# Reshaping a nanobody against a Fibrobacter zinc/iron-chelating domain protein

The target was a zinc/iron-chelating domain-containing protein from Fibrobacter, possibly a single domain of it. Its site spanned helices and loops bearing acidic, aromatic and aliphatic side chains.

Target sequence: MESYREYFPTKAFRVAEMRLATLLRAERDRLDAIAASLGRESAIGPDNLLEELPRIKDFTREYHRLFSEYLEAVLPQQPRPIQCRPACGNCCHHYPMSVEPFELVTLYCDLRGRNDLLDIMEACQVRSSLFSKFFETRRAEGGVPDQMDLDDYAEDKALHDYFSAWNPCPFSDKKGDCTVYPLRPVSCRMYFSETDPKFCTPEHLQTPENDSYIVYLPDSIEDAVYGISEHYALLDLPESYFGGLLAVNRFEGLIGENRE

Starting nanobody (VHH): DVQLVESGGGLVQAGGSLRLSCAASGFTFKYYDMYWGRQAPGKGREWVSGIKSGDGSTYYASSVKGRFTISRDNAKNTLYLQMNNLKPEDTALYYCATRHRFRPPGVERPVYWGQGTQVTVSS

The predicted pose of the binder on its target:
Amino acid sequence: MESYREYFPTKAFRVAEMRLATLLRAERDRLDAIAASLGRESAIGPDNLLEELPRIKDFTREYHRLFSEYLEAVLPQQPRPIQCRPACGNCCHHYPMSVEPFELVTLYCDLRGRNDLLDIMEACQVRSSLFSKFFETRRAEGGVPDQMDLDDYAEDKALHDYFSAWNPCPFSDKKGDCTVYPLRPVSCRMYFSETDPKFCTPEHLQTPENDSYIVYLPDSIEDAVYGISEHYALLDLPESYFGGLLAVNRFEGLIGENRE
Amino acid sequence: DVQLVESGGGLVQAGGSLRLSCAASGFTFKYYDMYWGRQAPGKGREWVSGIKSGDGSTYYASSVKGRFTISRDNAKNTLYLQMNNLKPEDTALYYCATRHRFRPPGVERPVYWGQGTQVTVSS
């Protein structure tokens, strides 16, 4: 069974999808032009990252805003209202994957202005190292079906192991609030529950008491996002949240004068 | 929408060869890993082979390794499976597949399947 929810293409859904498609096409055209003017396949690299930061941040904020509008078009179609509430941090114990480079760069620019940046980077290192240990353990165990990619299989298992270890997100405060809520990657915005959030735990996630799900972007929109992210290949950023932020931190000297 | 349309199945004698094709549309083919699966009568669906989008690395079920070759043509948006030295136990409905690219933590990625093409190997 697929782990996403079906929805009907209402007028609200079609408008939200069209707005996302329009934004992504415009950004792709802009990046394609930059890459062409530089005679390379990728528009963004260490050489022009600082110059491009304002536009990257504006695009990312608009992308997140339009994703929120998309969610507003999809969630009311579900059979029951969501039970998720502010300051519920249970799904924040997952290890976020598929975080786009423009999201990482934008968030890092905000983090540079905070007094706790070094504590945050250390916490990201701890989480990234823990996930890597789970991944290597699962990779070494084998037991994957012959025809499957061992790394993909090991990653799925390591994501489960990480959630089971129940580590709070580096951005969760003591009350369960996300200290970077307006800048959360899409990966952190896709989980919903129609049941009591107390069941969004490793013990209950696979039980009948839990009815939680993922809201995916439409396939064509996801494809467009990937095309944009390919323009950042020269930064060599991992697609994971915490590892990605650690990698962006390596460019601190290029963007270091933007502290607030 | 993602569409995967298989062709090239048929009836063949043991020891024979077939080449399956899968025409893909609705996504940027070169960005996606591609797979072949099969389902024999009365059995569950099983994976047969896969090929990665990036470096083109391939992998095979042990039962077909050395006999089957997966390949892709990104310019034609087409996936292939060359099947040599066919055996009666290879008789199955063969499916082309790809996976959802986005990988949210804690859930399996969706798999998109084609309708399948029948391969029947007579003894």

All structures and outcomes described here came from computational prediction, and none was measured in an experiment. Numbering is sequential along each chain and follows no antibody scheme. Each step applied substitutions to the working design, the best binder found up to that point.

## Step 1: R to N at position 109

With R to N at position 109, the binder was predicted to underperform the starting design. In CDR3, R109 had formed a salt bridge with target D152, which the shorter, neutral asparagine could not reproduce. That loss may have mattered, but the variant could not be placed reliably on the target. Arginine stayed.

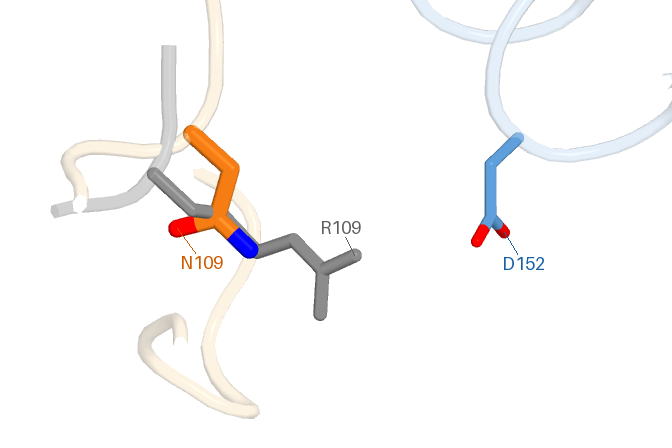
R to N at binder position 109, with the old side chain gray, the new one orange and target D152 blue. Dashes in these pictures mark polar contacts in a single prediction; the text goes by what most predictions agree on, which may be fewer bonds.

## Step 2: R to L at position 103

Predicted binding after R to L at position 103 was far worse than that of the working design. This CDR3 arginine had paired with target D152 and E155, while its backbone hydrogen-bonded to target S98. No dependable pose emerged, but leucine plausibly left those carboxylates without a partner. The substitution was dropped.

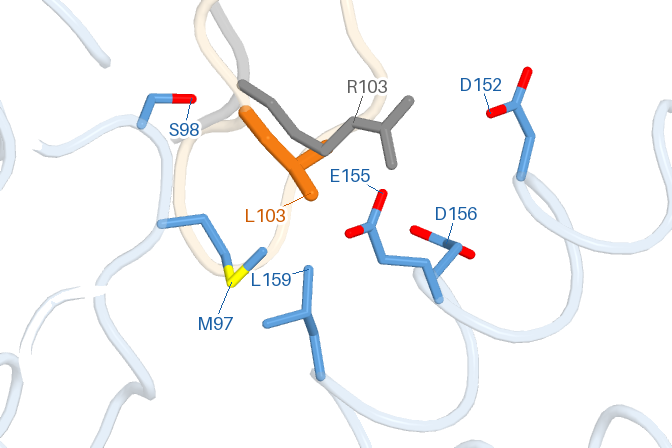
R to L at binder position 103, with target S98, D152, E155 and D156.

## Step 3: H to R at position 100

Once H to R at position 100 was introduced, the modelled interaction strengthened. In CDR3, H100 had rested against target Y216 and E222, hydrogen-bonding to the latter. Arginine kept the packing, formed salt bridges with target D219 and E222, and hydrogen-bonded to the backbone of target L217. Its reach and sustained positive charge probably suited this acidic patch better.

Elsewhere, binder R103 gained a salt bridge with target D156, although binder V107 left target S3 and I214. R100 was carried forward.

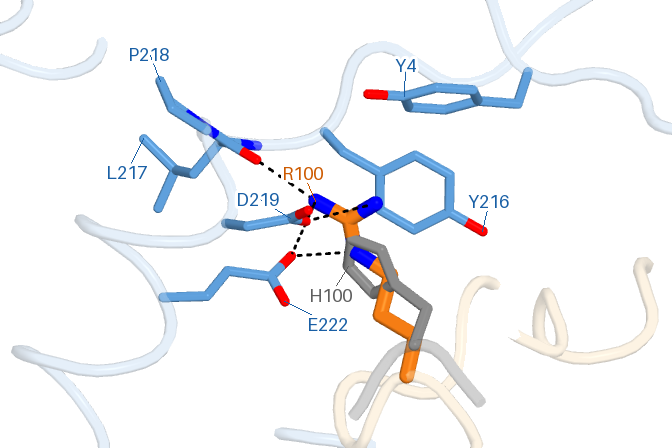
H to R at binder position 100, with target Y216, L217, D219 and E222.

## Step 4: R to G at position 101, F to R at 102, R to L at 103

When these three CDR3 substitutions were introduced, the predicted complex was far weaker. Binder R101 had paired with target E230 and E239, binder F102 had nestled against target M190 and Y216, and binder R103 had engaged target D152, E155 and D156. The variant had no trustworthy pose. Leucine at 103 had already been damaging alone, so the share of the other changes was unclear. None was kept.

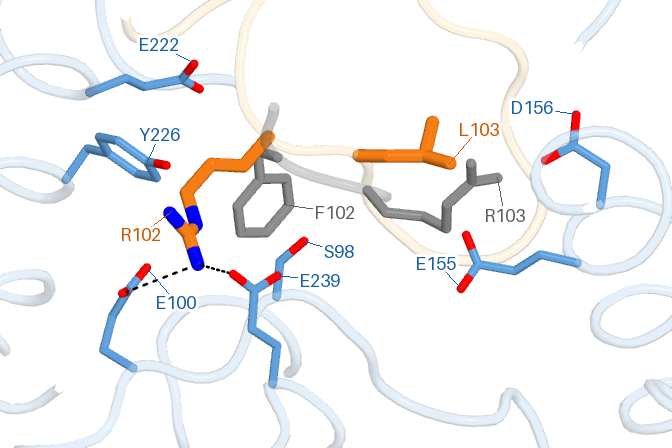
F to R at binder position 102 and R to L at 103, with target S98, E155, D156 and E222.

## Step 5: Y to F at position 31, K to R at 52

With Y to F at position 31 and K to R at position 52, the binder was predicted to outperform the working design. In CDR1, F31 lay against target Y226, G227 and E230, just as tyrosine had. In CDR2, K52 had lacked a stable contact in the working design, whereas R52 formed salt bridges with target D149 and D152.

The broad guanidinium group, able to span neighbouring carboxylates, offered a plausible explanation, but neither substitution was tested alone. Both joined R100 in the working design.

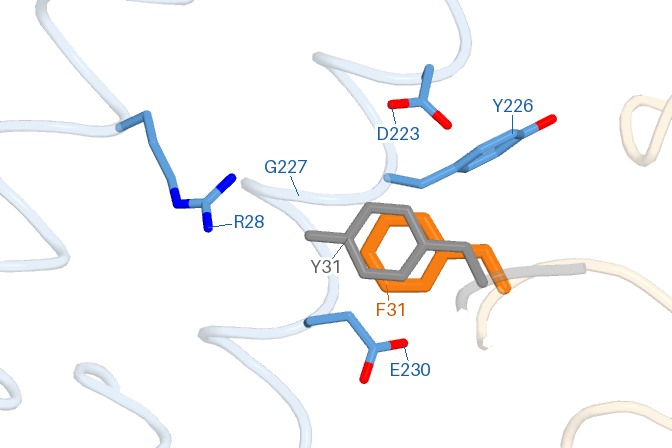
Y to F at binder position 31, with target Y226, G227 and E230.

## Step 6: F to R at position 102

Computed binding after F to R at position 102 was worse than that of the working design. The CDR3 phenylalanine had sat among target S98, S187, M190, Y216 and E222. Arginine hydrogen-bonded to target S187 and the S98 backbone, and paired with target E100 and E222.

However, this position lost its packing against target Y216, and binder R100 lost its hold on target E222. The new polar contacts may have been too little compensation in this loop. F102 stayed.

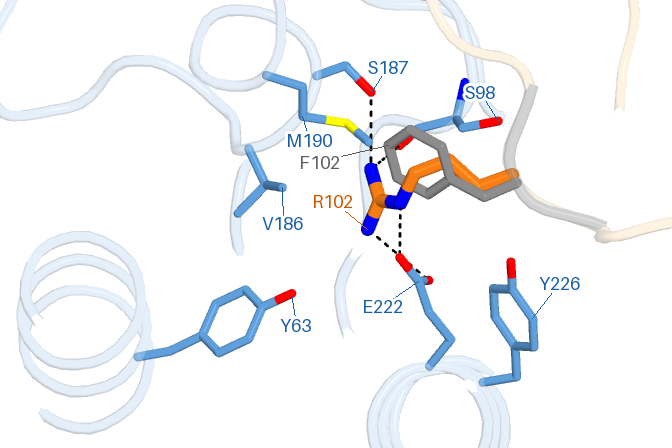
F to R at binder position 102, with target S98, S187, M190 and E222.

## Step 7: R to N at position 100, F to R at 102

Once R to N at position 100 and F to R at position 102 were introduced, the predicted interaction weakened greatly. Binder R102 again paired with target E100 and E222. Binder N100 touched only target Y216, giving up the bonds to target L217, D219 and E222. The drop exceeded that for R102 alone, suggesting that R100 remained valuable even with another arginine nearby. The pair was discarded.

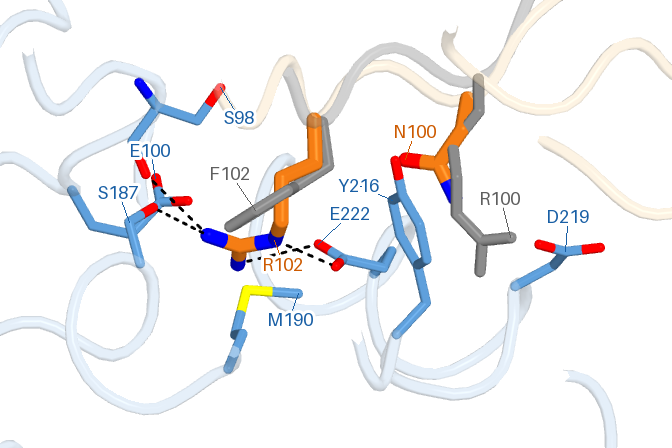
R to N at binder position 100 and F to R at 102, with target E100, Y216, D219 and E222.

## Step 8: F to H at position 31, R to K at 99, G to A at 106

When these substitutions were introduced, the modelled complex was much weaker. In CDR1, H31 hydrogen-bonded to target E230 but lost contact with target G227. In CDR3, K99 formed a salt bridge with target D152, which R99 had only grazed. Binder G106 had shared a backbone hydrogen bond with target E2, whereas alanine merely brushed target H94, L159, L205 and Q206.

Losing glycine's flexibility or phenylalanine's hydrophobic face may have outweighed the new polar contacts. All three were dropped.

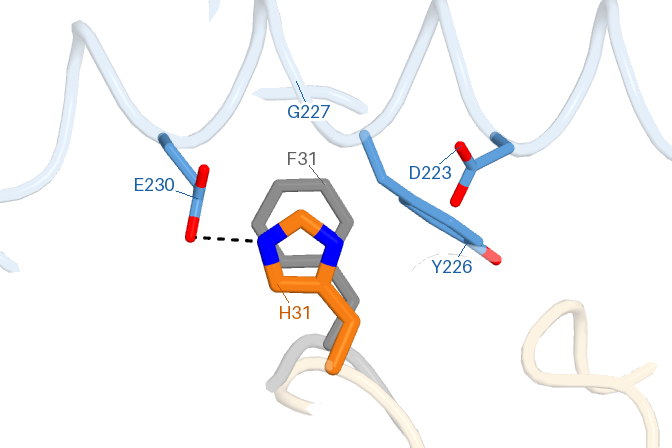
F to H at binder position 31, with target Y226, G227 and E230.

## Step 9: P to K at position 110

With P to K at position 110, the binder was expected to underperform the working design. The CDR3 proline had leaned on target Y4 and Y216. Lysine kept the Y4 contact and added a backbone hydrogen bond to it, but lost Y216. Binder Y32 and P105 also drew away from target Y226 and L159, respectively. In this setting the hydrogen bond apparently did not repay the lost packing, and proline stayed.

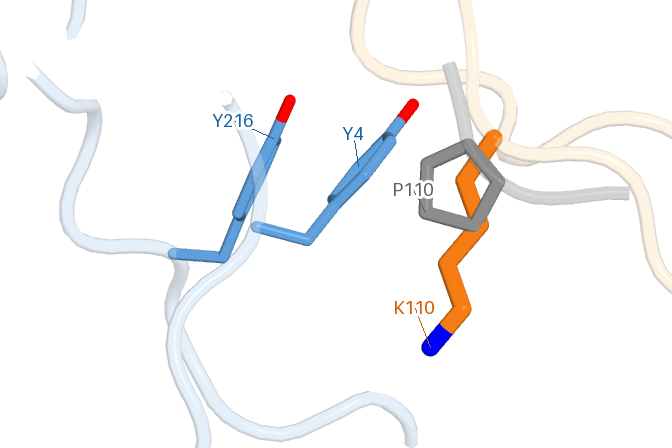
P to K at binder position 110, with target Y4 and Y216.

## Step 10: F to Y at position 31, V to E at 107

Predicted binding after F to Y at position 31 and V to E at position 107 was worse than that of the working design. The restored CDR1 tyrosine touched the same residues as phenylalanine. In CDR3, E107 hydrogen-bonded to target S3 but put a charge against hydrophobic target I214, while binder P105 lost its backbone bond to target Y191. Adding a carboxylate near an acidic site may have been costly, though its effect was not isolated. Neither change was kept.

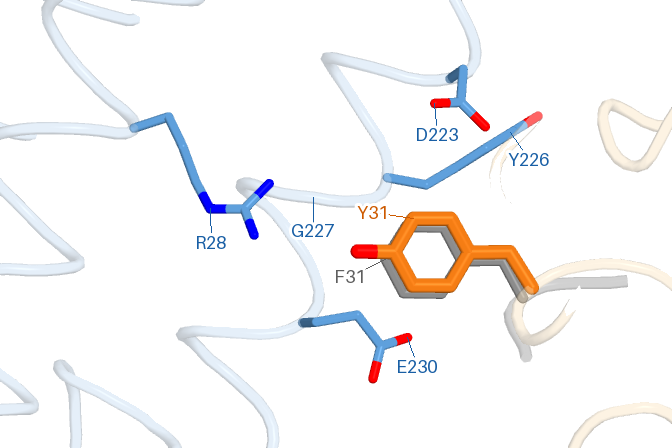
F to Y at binder position 31, with target Y226, G227 and E230.

## Step 11: T to L at position 28, R to H at 52, R to V at 109

Once these substitutions, one in each CDR, were introduced, the computed interaction weakened sharply. Binder T28 had hydrogen-bonded to target D223, binder R52 had paired with target D149 and D152, and binder R109 had also reached D152. Removing a hydroxyl and both arginines probably deprived those aspartates of partners, although the new pose was too uncertain to interpret. The working design stood.

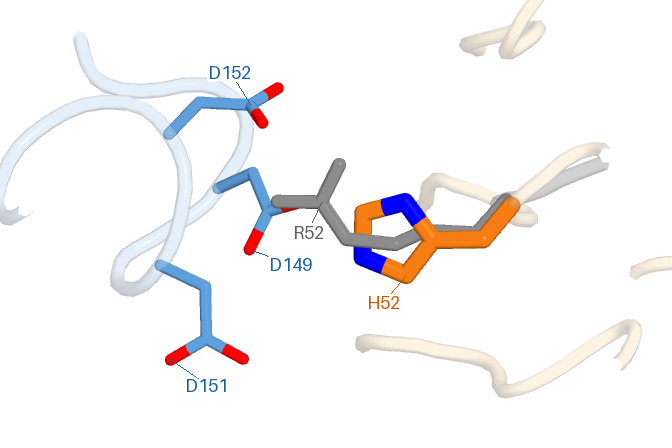
R to H at binder position 52, with target D149, D151 and D152.

## Step 12: F to L at position 31, Y to R at 35, R to T at 100

When this trio was introduced, the predicted complex was far weaker. In CDR1, L31 kept target Y226 and E230 but lost G227, and R35 replaced a hydrogen bond to target D152 with salt bridges to target D149 and D152. In CDR3, the short T100 scarcely reached target E222 and lost arginine's other contacts. Charge added elsewhere seemingly could not offset these losses, and the set was rejected.

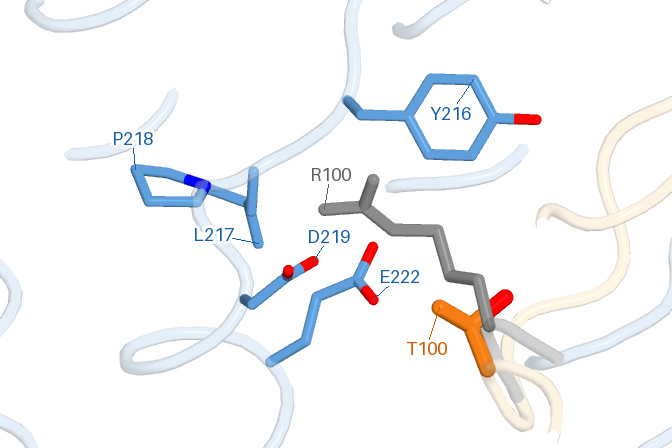
R to T at binder position 100, with target Y216, L217, D219 and E222.

## Step 13: F to R at position 102, P to A at 104

With F to R at position 102 and P to A at position 104, the binder was predicted to fall far short of the working design. Binder R102 left the phenylalanine's pocket for target D152, E155 and D156, the partners of binder R103 in the working design. Binder A104 touched target Y191 and I214, where proline had touched I214 and Y216, and binder R100 lost target E222. Replacing a rigid proline with a small alanine may have let CDR3 slip out of position. Both changes were dropped.

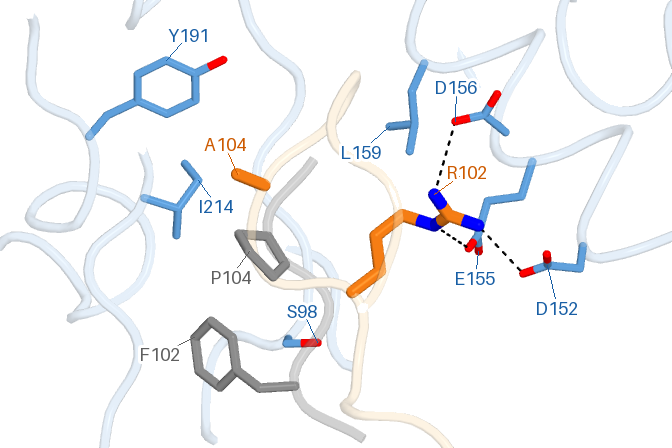
F to R at binder position 102 and P to A at 104, with the old binder laid onto the new pose beside target D152, E155, D156, Y191 and I214.

## Step 14: Y to H at position 112

Modelled binding after Y to H at position 112 was worse than that of the working design. At this end of CDR3, either residue hydrogen-bonded to target D219, so the direct contact did not explain the result. Indirect effects may have contributed, since binder Y32 lost target Y226 and binder P105 lost target L159. Tyrosine was retained.

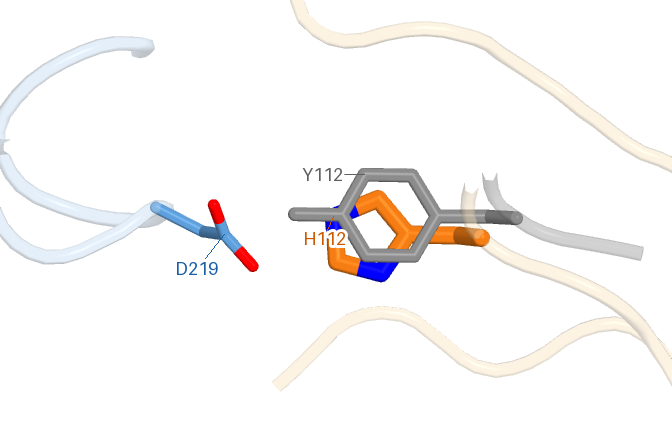
Y to H at binder position 112, with target D219.

## Step 15: Y to F at position 32, P to M at 105, P to W at 110

Once these substitutions were introduced, the predicted interaction weakened severely. In CDR1, Y32 had hydrogen-bonded to target D223. In CDR3, P105 had fitted against target H94 and L159, and binder P110 against target Y4 and Y216. No reliable pose was found, leaving the missing hydroxyl, added bulk and reduced loop rigidity all possible causes. None of the changes was carried forward.

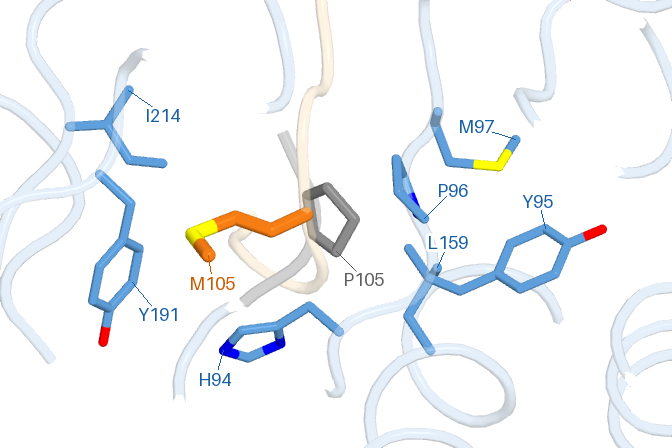
P to M at binder position 105, with target H94, L159 and Y191.

## Step 16: F to R at position 102, P to V at 104, P to K at 110

When these three CDR3 substitutions were introduced, the predicted complex was tighter. Binder R102 occupied the phenylalanine's pocket, paired with target E222 and hydrogen-bonded to target S187 and the S98 backbone. Binder V104 kept proline's contact with target I214 and exchanged target Y216 for Y191. Binder K110 also gave up target Y216 while adding a backbone bond to target Y4. Binder R100 lost target L217 and E222 but held Y216 and D219.

R102 and K110 had each been unfavorable alone, so their effects depended on context. Branched valine may have seated the loop in a way that accommodated them, but it was never tested separately. All three were carried forward.

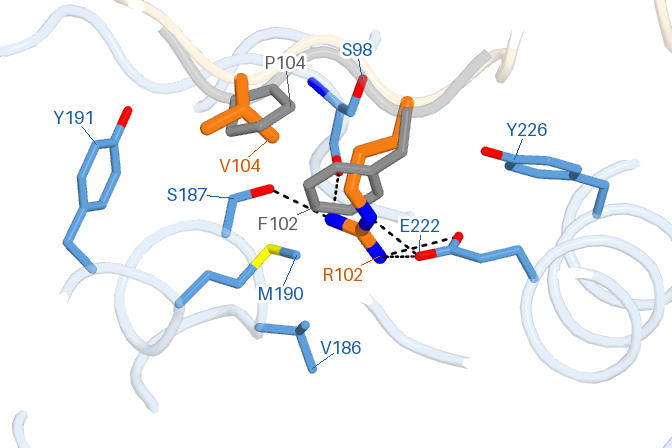
F to R at binder position 102 and P to V at 104, with target S98, S187, Y191 and E222.

## Step 17: R to S at position 100, R to N at 103

With R to S at position 100 and R to N at position 103, the binder was predicted to underperform the working design by a wide margin. In CDR3, S100 no longer held target Y216 or D219. Binder N103 kept the backbone bond to target S98, but offered only a hydrogen bond to target E155 in place of salt bridges with D152, E155 and D156. Short, neutral side chains apparently served these acidic patches poorly, despite new salt bridges from binder R99 and R102. Both arginines stayed.

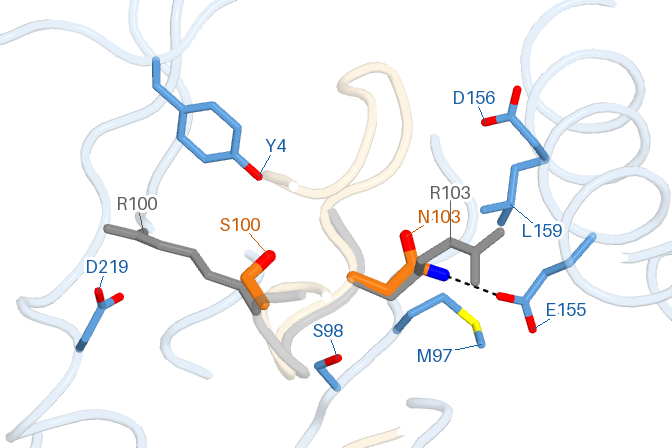
R to S at binder position 100 and R to N at 103, with target S98, E155, D156 and D219.

## The resulting nanobody

The best design came from step 16 and was predicted to bind far better than the start. It carried Y to F at position 31, K to R at 52, H to R at 100, F to R at 102, P to V at 104 and P to K at 110.

Final sequence: DVQLVESGGGLVQAGGSLRLSCAASGFTFKFYDMYWGRQAPGKGREWVSGIRSGDGSTYYASSVKGRFTISRDNAKNTLYLQMNNLKPEDTALYYCATRRRRRVPGVERKVYWGQGTQVTVSS

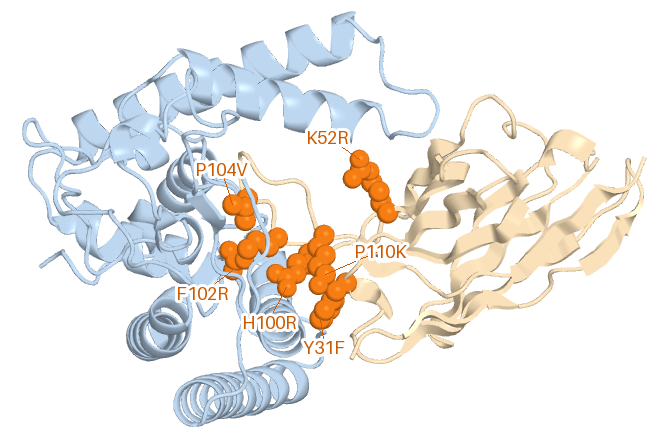
The whole final complex, with the target pale blue, the binder pale orange and side chains that differ from the start as orange spheres.

## What this target wants from a binder

The predictions favored long, positively charged side chains placed at the target's acidic patches. Single substitutions supported arginine at binder position 100 (near target D219), 103 (target D152, E155 and D156) and 109 (target D152). Binder R52 and R101 made similar contacts, though they were changed only in combinations.

Around these charges, the favored binder had aromatic rings at 31 and 32 against target Y226, hydroxyls at 28 and 32 for target D223, and tyrosine at 112 beside target D219. Compact hydrophobic residues at binder positions 104, 105 and 107 covered target H94, L159, Y191 and I214.

The predictions argued against shortening or neutralizing the key arginines and, less directly, against glutamate at 107, alanine at 106 or bulky residues at 105 and 110. Extra positive charge was not enough in itself: binder R102 and K110 were favored only when introduced together with V104.